How can a binder grip a surface where oily side chains, scattered charges and glycine-rich loops lie side by side? Hydrophobic patches need covering, while any polar group buried along the way needs a partner to replace water. That was the problem posed by this site on a bifunctional adenosylcobalamin biosynthesis protein from Betaproteobacteria. Every structure and outcome here came from computer prediction, with no experiment behind any verdict.

The target: MHELILGGGKSGKSRCAELRAKDWLQVSGQRALLIATATPGDDEMRERIARHREQRALHVPDLQTLEVSDDLPAALREWCAPQRLVIVDCLTVWLTQRLMPMVGPRLDEPTWLQQQADLCDALRNAMGPVVLVSNEIGMGVAPLGSEVRRYLDALGTLHQLVATFCERVTLMVAGIEMKVKE

The starting binder, a nanobody: QVQLQESGGGLVQAGESLRLSCAASGGTSSILAMGWFRQAPGKEREFVASIIVRNGRTYAMDFVKGRFTISRDNSKNTLYLQMNSLKPEDTAVYYCAALSLDNLSADPEDNLYWGQGTQVTVSS

Structure prediction before any mutation:
Amino acid sequence: MHELILGGGKSGKSRCAELRAKDWLQVSGQRALLIATATPGDDEMRERIARHREQRALHVPDLQTLEVSDDLPAALREWCAPQRLVIVDCLTVWLTQRLMPMVGPRLDEPTWLQQQADLCDALRNAMGPVVLVSNEIGMGVAPLGSEVRRYLDALGTLHQLVATFCERVTLMVAGIEMKVKE
Amino acid sequence: QVQLQESGGGLVQAGESLRLSCAASGGTSSILAMGWFRQAPGKEREFVASIIVRNGRTYAMDFVKGRFTISRDNSKNTLYLQMNSLKPEDTAVYYCAALSLDNLSADPEDNLYWGQGTQVTVSS
């Protein structure tokens, strides 16, 4: 039912998710929604977001887009349905916004753990398929301070938890799908 | 690819100041954090200070706290290390590093991009 797609930059992970939506939309009456977790921050990020939107519109024109920056679990509960494929692009940006907000304090540990649990509950109870896209960041030891280490640990933990609700886990390497879990 | 270019190293007397710079280019919108490391002769490379690009929060190791200040100019994608009250034990090659979310290498041993390093020498 659910799939987690992992990869580095330019690995083809977002394209892979779009191809899932394209195949899904071949069935009459089926719909697809992409939840974009990126929000405009600076000019470079704004341009990147616009390019991704334009490419998606050209490639999969019937794929609808919804921007969600904070309450991803609520968006999943609202939009998941038996006839709707929901793509989350991406968990990495959602996590960044929780643990490294541009404005205001970062979430304290209990609040973050509750939001993580809420996401898992939303996936467990989803009435339709979810495809989640996230970054596979190298496993090396590179502790640019405690905040970065905590972020990398949280990302790894989040991937492990999300993967338990996915029947399929795919690693994208140079545009090629590697099935890690099927 | 993220590319990092350090500058500003040199020879100074104890108690003086230096400012290191690190210009970043290529894929900079995906950089999560940047930092400085240093390696003294015969020693392992050690972390000095870092900054989170998105929110500007900084962290510095205790051995430099109060003396070194890390900062970043977002418009120029340039990281700085202001080093005050320099001591002979601060003598090292200083390296700029960046963690990018778009890391093309899946090498589990190295998830940072590195500059070439700049020499700082503090004489007594």

Numbering ran sequentially along each chain, without an antibody scheme. At the start, the binder's CDR1 loop reached the target's Glu44 and Arg48, CDR2 lay against Met100 and Glu147, and CDR3 extended toward Gly9 and Asn135. A script introduced mutations into the reference, meaning the best design so far. Mutated residues always belonged to the binder, and their contact partners to the target.

## Step 1: Positions 108 and 111

We begin in CDR3, with proline 108 to glycine and asparagine 111 to tyrosine. Both old residues had only grazed the target loop around Gly140.

The pair was predicted to bind more weakly. The binder shifted, with Gly108 hydrogen bonding to Lys10 and Tyr111 settling against Gly8, Gly9 and Asn135 through Ile137. The binder's Leu101 lost its bond to Asn135, so the new contacts may have come at the expense of established ones.

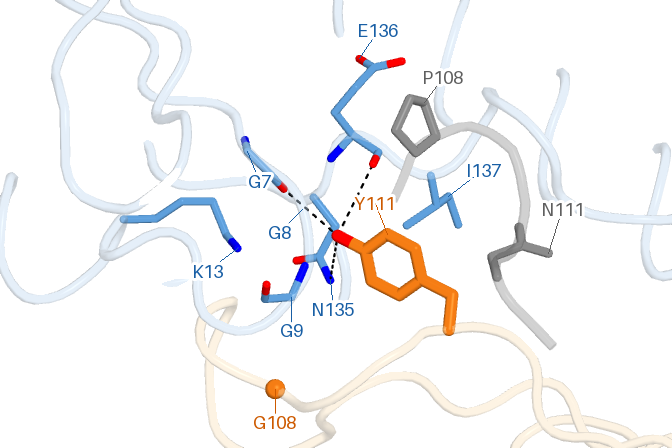
Asparagine 111 to tyrosine and proline 108 to glycine near target Gly9 and Asn135, with the old binder laid onto the new pose, old side chains gray, new ones orange and target residues blue. The close-ups each come from a single predicted structure, whose polar contacts are dashed; a bond that most other predictions lack is treated as absent in the text.

## Step 2: Position 111

Next came asparagine 111 to glutamine alone. The asparagine had brushed Ile137, Gly138 and Gly140.

This design scored above the start and became the reference. Gln111 hydrogen bonded to the backbone of Gly140 and Ala142. One extra methylene probably brought the same amide chemistry within reach of the loop.

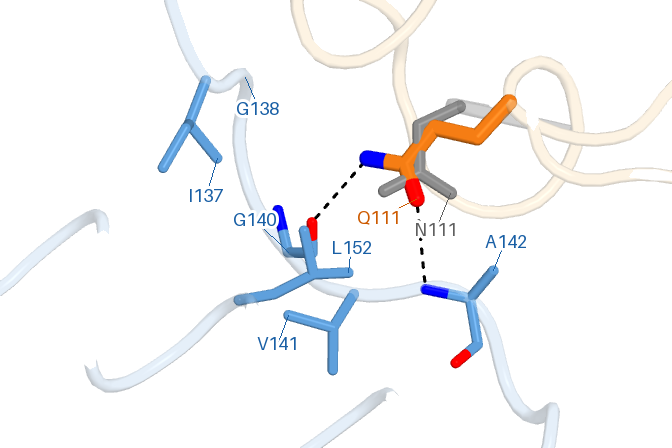
Asparagine 111 to glutamine, with target Gly140, Val141 and Ala142.

## Step 3: Positions 29, 57 and 59

Serine 29 to glutamate in CDR1 accompanied arginine 57 to glutamine and tyrosine 59 to glutamine in CDR2. Ser29 had held Glu44 and Met45, Arg57 had bonded to the Gly104 backbone and lain along Pro105 and Arg106, and Tyr59 had covered Gly145.

The combination was predicted to be damaging. Gln59 gained hydrogen bonds to Ser146, but Gln57 contacted only Glu147, and Glu29 placed a negative charge beside Glu44. Repulsion and the lost loop contacts were both plausible costs.

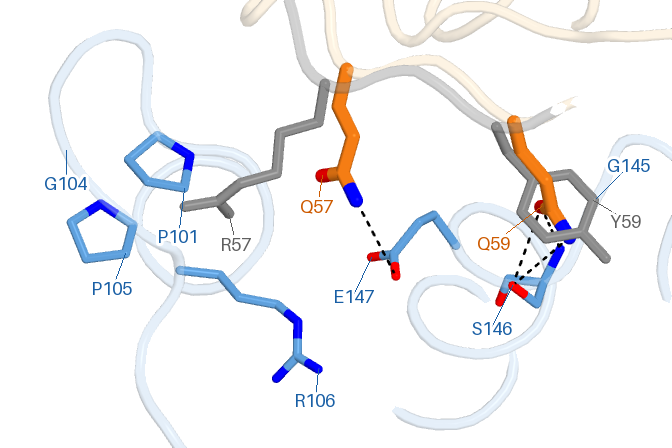
Arginine 57 and tyrosine 59 to glutamine, with target Gly104, Arg106, Ser146 and Glu147.

## Step 4: Positions 28, 57 and 111

This step combined threonine 28 to tyrosine, arginine 57 to glutamine and glutamine 111 to valine. The old residues had hydrogen bonded to Glu44, Gly104, and Gly140 and Ala142, respectively.

The variant scored far below the reference, and no reliable binding arrangement emerged. Disturbing polar anchors in all three CDRs may have been too much, but no single mutation could be blamed.

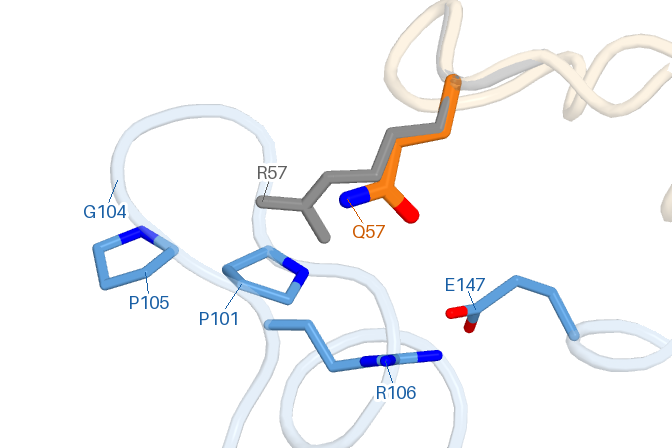
Arginine 57 to glutamine near target Gly104 and Arg106, with the variant laid onto the earlier design's pose.

## Step 5: Position 108

Proline 108 to glycine was now tried by itself. In the reference, the proline rested on Gly140 and Val141.

The design was predicted to bind much more weakly. The binder moved, Gly108 ended up loosely beside Gly9 and Lys10, and the binder's Ser30 lost its bond to Arg48. In this sequence context, proline's rigid ring apparently helped keep CDR3 in place.

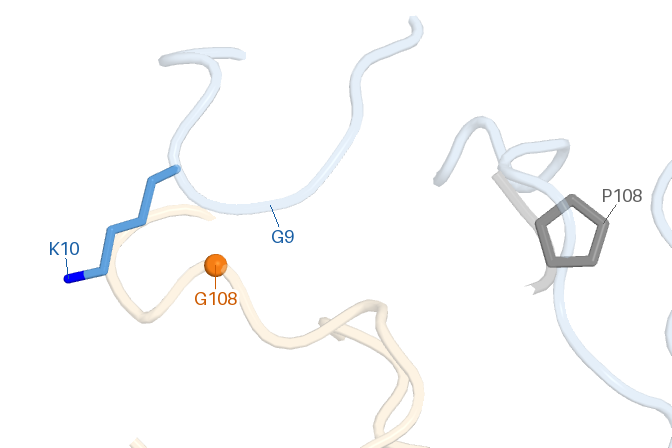
Proline 108 to glycine near target Gly9 and Lys10, with the old binder laid onto the new pose.

## Step 6: Positions 29 and 30

In CDR1, serine 29 to aspartate was paired with serine 30 to glycine. The first serine had gripped Glu44 and Met45, and the second had hydrogen bonded to Arg48.

Together they were predicted to be damaging. Both replacements made only glancing contact, and the binder's Thr28 let go of Glu44. As in step 3, an acid near Glu44 was a likely liability, though the missing hydroxyl at position 30 could also have mattered.

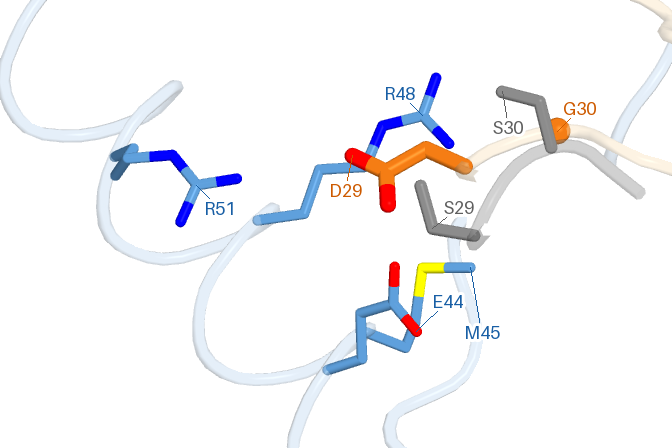
Serine 29 to aspartate and serine 30 to glycine, with target Glu44, Met45 and Arg48.

## Step 7: Position 57

Arginine 57 to leucine replaced the CDR2 side chain that reached Gly104, Pro105 and Arg106.

It scored below the reference. Leu57 leaned on Glu147 and left that loop behind, much as glutamine had. This suggested that the position needed both length and a hydrogen-bond donor.

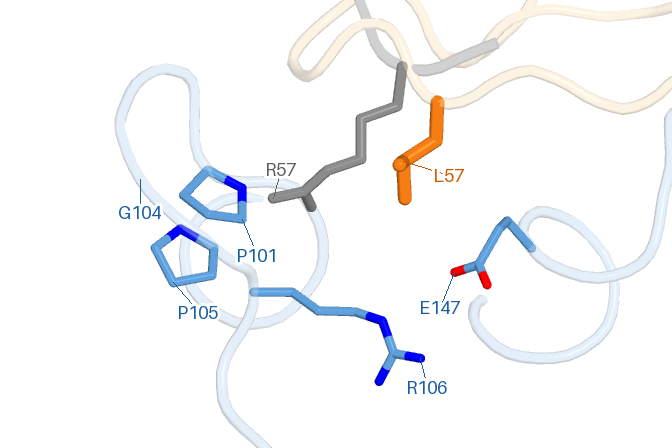
Arginine 57 to leucine, with target Gly104, Pro105, Arg106 and Glu147.

## Step 8: Positions 32, 57 and 108

Here the mutations were leucine 32 to tyrosine, arginine 57 to leucine and proline 108 to histidine. Leu32 had sat against Met100 and Tyr151, Arg57 along Gly104 through Arg106, and Pro108 on Gly140 and Val141.

Much weaker binding was predicted. Tyr32 bonded to Glu147 but left Tyr151, while Leu57 and His108 made little contact. The binder shifted and lost CDR1 bonds to Glu44 and Arg48, perhaps to accommodate the new rings.

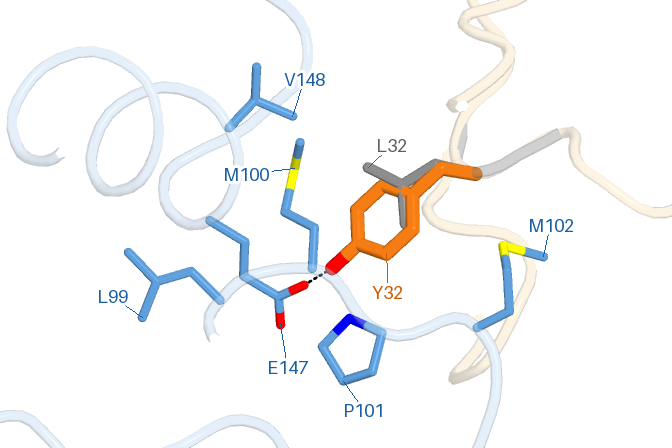
Leucine 32 to tyrosine near target Met100, Glu147 and Val148, with the old binder laid onto the new pose.

## Step 9: Positions 107 and 108

Aspartate 107 to serine was combined with proline 108 to glycine. The aspartate had no lasting partner, and the proline lay on Gly140 and Val141.

This pair was predicted to bind more tightly, and both mutations entered the reference. Ser107 and Gly108 each hydrogen bonded to the Met139 backbone, although the binder's Gln111 gave up its bond to Gly140. Glycine alone had been very damaging in step 5, so its flexibility seemingly became useful only with serine next door to secure the loop.

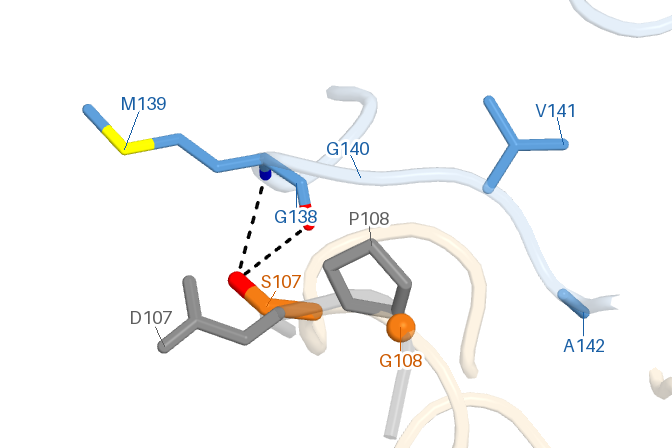
Proline 108 to glycine and aspartate 107 to serine, with the target loop from Gly138 to Ala142.

## Step 10: Positions 106 and 107

Alanine 106 to tyrosine came with serine 107 to leucine. The alanine had skimmed Gly138 and Met139, and the serine had bonded to Met139.

The result scored far below the reference. Tyr106 found no firm seat, and Leu107 had no stable contact. Losing the hydroxyl probably released the loop, though tyrosine's bulk may have contributed.

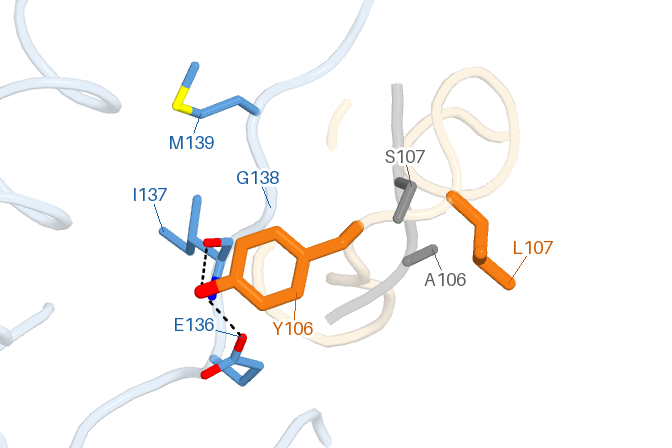
Alanine 106 to tyrosine and serine 107 to leucine near target Glu136 through Met139, with the old binder laid onto the new pose.

## Step 11: Positions 27, 32 and 33

CDR1 received glycine 27 to histidine, leucine 32 to isoleucine and alanine 33 to isoleucine. Gly27 had bonded to Glu44 through its backbone, Leu32 had bridged Met100 and Tyr151, and Ala33 had lightly touched Leu144 and Val148.

The trio was predicted to be very damaging. Ile33 reached Met100, Glu147 and Val148, but Ile32 kept only Tyr151, and His27 disengaged. The binder's Ser29 also lost its bond to Glu44, suggesting that added bulk distorted CDR1.

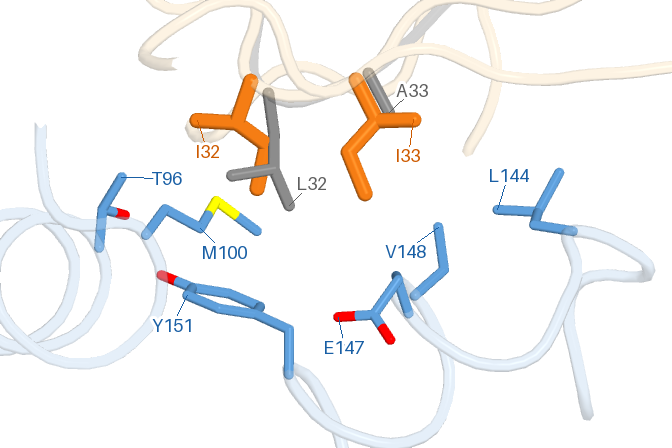
Leucine 32 and alanine 33 to isoleucine, with target Met100, Val148 and Tyr151.

## Step 12: Positions 57, 59 and 100

Arginine 57 to tyrosine and tyrosine 59 to serine joined serine 100 to aspartate in CDR3. Arg57 had bonded to Gly104 but sat near the like-charged Arg106. Tyr59 had covered Gly145, and Ser100 had no consistent partner.

The set was predicted to be advantageous and became the reference. Tyr57 bonded to the backbone of Gly104 and Arg106, plausibly supplying reach and a donor without charge repulsion. Ser59 bonded to Ser146 and the Glu147 backbone, while Asp100 stayed unengaged. The credit could not be divided among them.

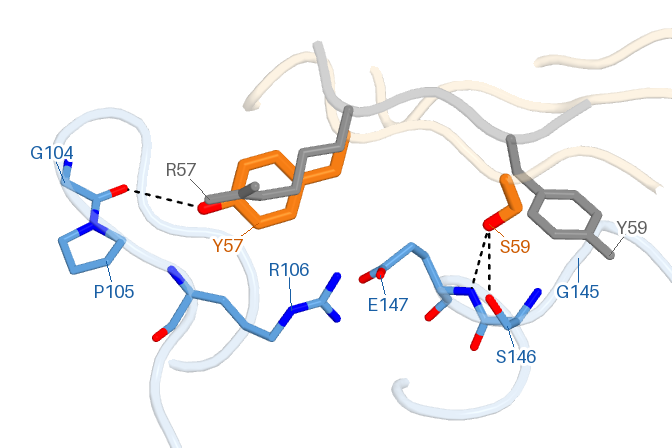
Arginine 57 to tyrosine and tyrosine 59 to serine, with target Gly104, Arg106, Ser146 and Glu147.

## Step 13: Positions 55, 102 and 112

The mutations were asparagine 55 to leucine, aspartate 102 to threonine and leucine 112 to isoleucine. Asn55 had touched Met100 and bonded to the Pro101 backbone. Asp102 had held Gly9 and formed a salt bridge with Arg48, and Leu112 had rested on Ala142.

This variant was predicted to bind far more weakly. Leu55 and Ile112 still packed against the target, but the Pro101 bond and the salt bridge vanished, and CDR1 slid from Glu44 toward Asp42. Those polar links had probably helped fix the binder's position.

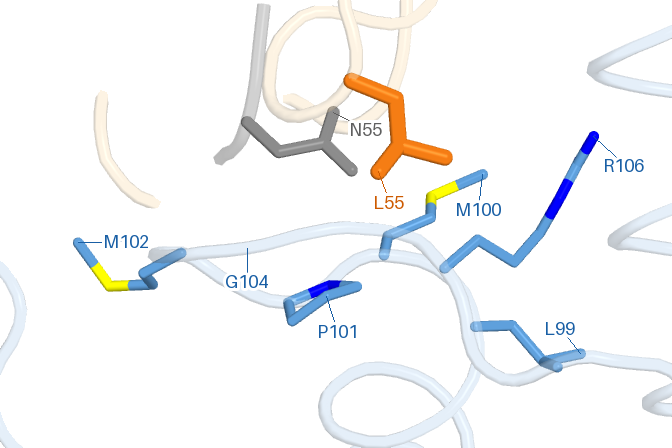
Asparagine 55 to leucine, with target Met100, Pro101 and Arg106.

## Step 14: Position 102

Aspartate 102 to tyrosine changed only the residue that met Gly9 and paired with Arg48.

It scored far below the reference. Tyr102 kept the backbone bond to Gly9 and lay against Arg48, but could form no salt bridge. Alongside step 13, this pointed to the negative charge as the key feature.

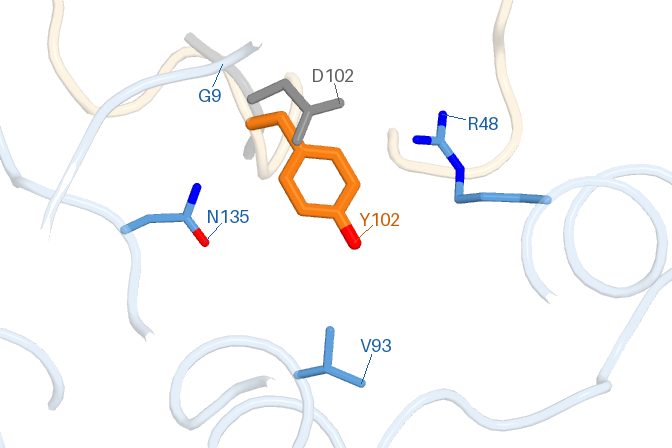
Aspartate 102 to tyrosine, with target Gly9 and Arg48.

## Step 15: Positions 32 and 111

Leucine 32 to tyrosine was paired with glutamine 111 to leucine. Leu32 had contacted Met100 and Tyr151, and Gln111 had bonded to the Ala142 backbone.

The pair was predicted to be severely damaging, and the complex could not be modelled with confidence. Crowding at position 32 or loss of the amide at 111 might have been responsible, but there were no trustworthy contacts to tell.

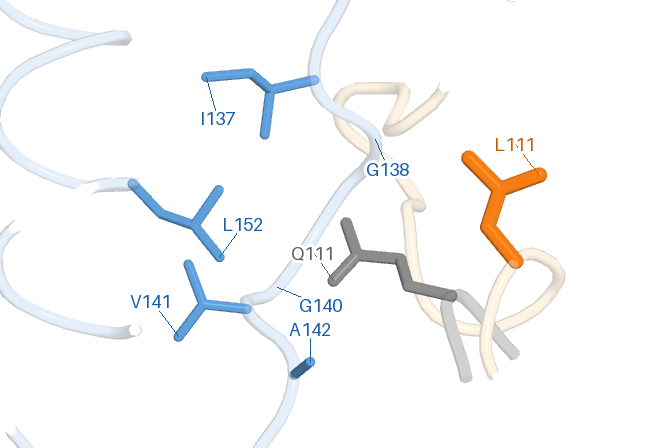
Glutamine 111 to leucine near target Gly140 and Ala142, with the variant laid onto the earlier design's pose.

## Step 16: Positions 27, 54 and 57

Glycine 27 to arginine accompanied arginine 54 to glycine and tyrosine 57 to phenylalanine. Gly27 had bonded to Glu44, Arg54 had spanned Gln97, Met100 and Met102, and Tyr57 had bonded to Gly104 and Arg106.

The design scored far below the reference. Arg27 faced the positive Arg48 and Arg51, Gly54 retained only faint contact, and Phe57 kept its packing without the hydrogen bonds. Each was a plausible cost.

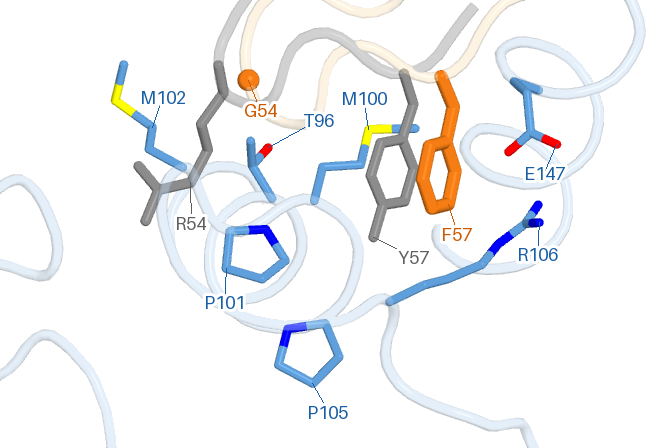
Tyrosine 57 to phenylalanine and arginine 54 to glycine, with target Met100, Met102, Arg106 and Glu147.

## The design and its lessons

The overall best came from step 12 and carried Tyr57, Ser59, Asp100, Ser107, Gly108 and Gln111. It was predicted to bind much more tightly than the start, through a confidently modelled interface.

Its sequence: QVQLQESGGGLVQAGESLRLSCAASGGTSSILAMGWFRQAPGKEREFVASIIVRNGYTSAMDFVKGRFTISRDNSKNTLYLQMNSLKPEDTAVYYCAALDLDNLSASGEDQLYWGQGTQVTVSS

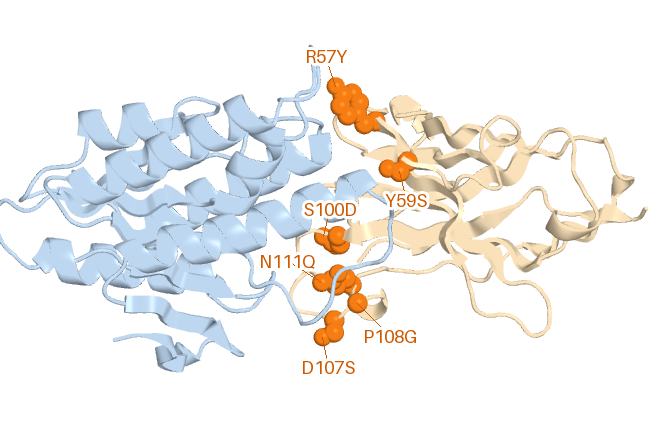
The whole final complex, with the target pale blue, the binder pale orange and side chains that differ from the start as orange spheres.

The predictions favored a binder that covered the hydrophobic patches and offered hydrogen bonds to exposed backbone. The binder's Leu32 and Ile52 met the target's Met100, and its Leu101 lay on Tyr151. Its framework residues Phe37 and Phe47 covered Leu144, though they were never varied.

Around those patches, the favored binder residues were glutamine at 111 and serine at 107 together with glycine at 108, all facing the target loop from Met139 to Ala142. Position 102 called for an acid opposite Arg48. In CDR2, the predictions favored a long donor such as tyrosine at 57, accompanied by serine at 59, with Arg54 and Asn55 retained. CDR1 fared best with its small Gly27, Thr28 and Ser29 against Glu44.

The things to avoid, often inferred from combined mutations, were acids beside the target's Glu44, a positive charge at binder position 27, added bulk in CDR1, glycine at 108 without its serine neighbor, and hydrophobic replacements for side chains that bonded to the target's backbone.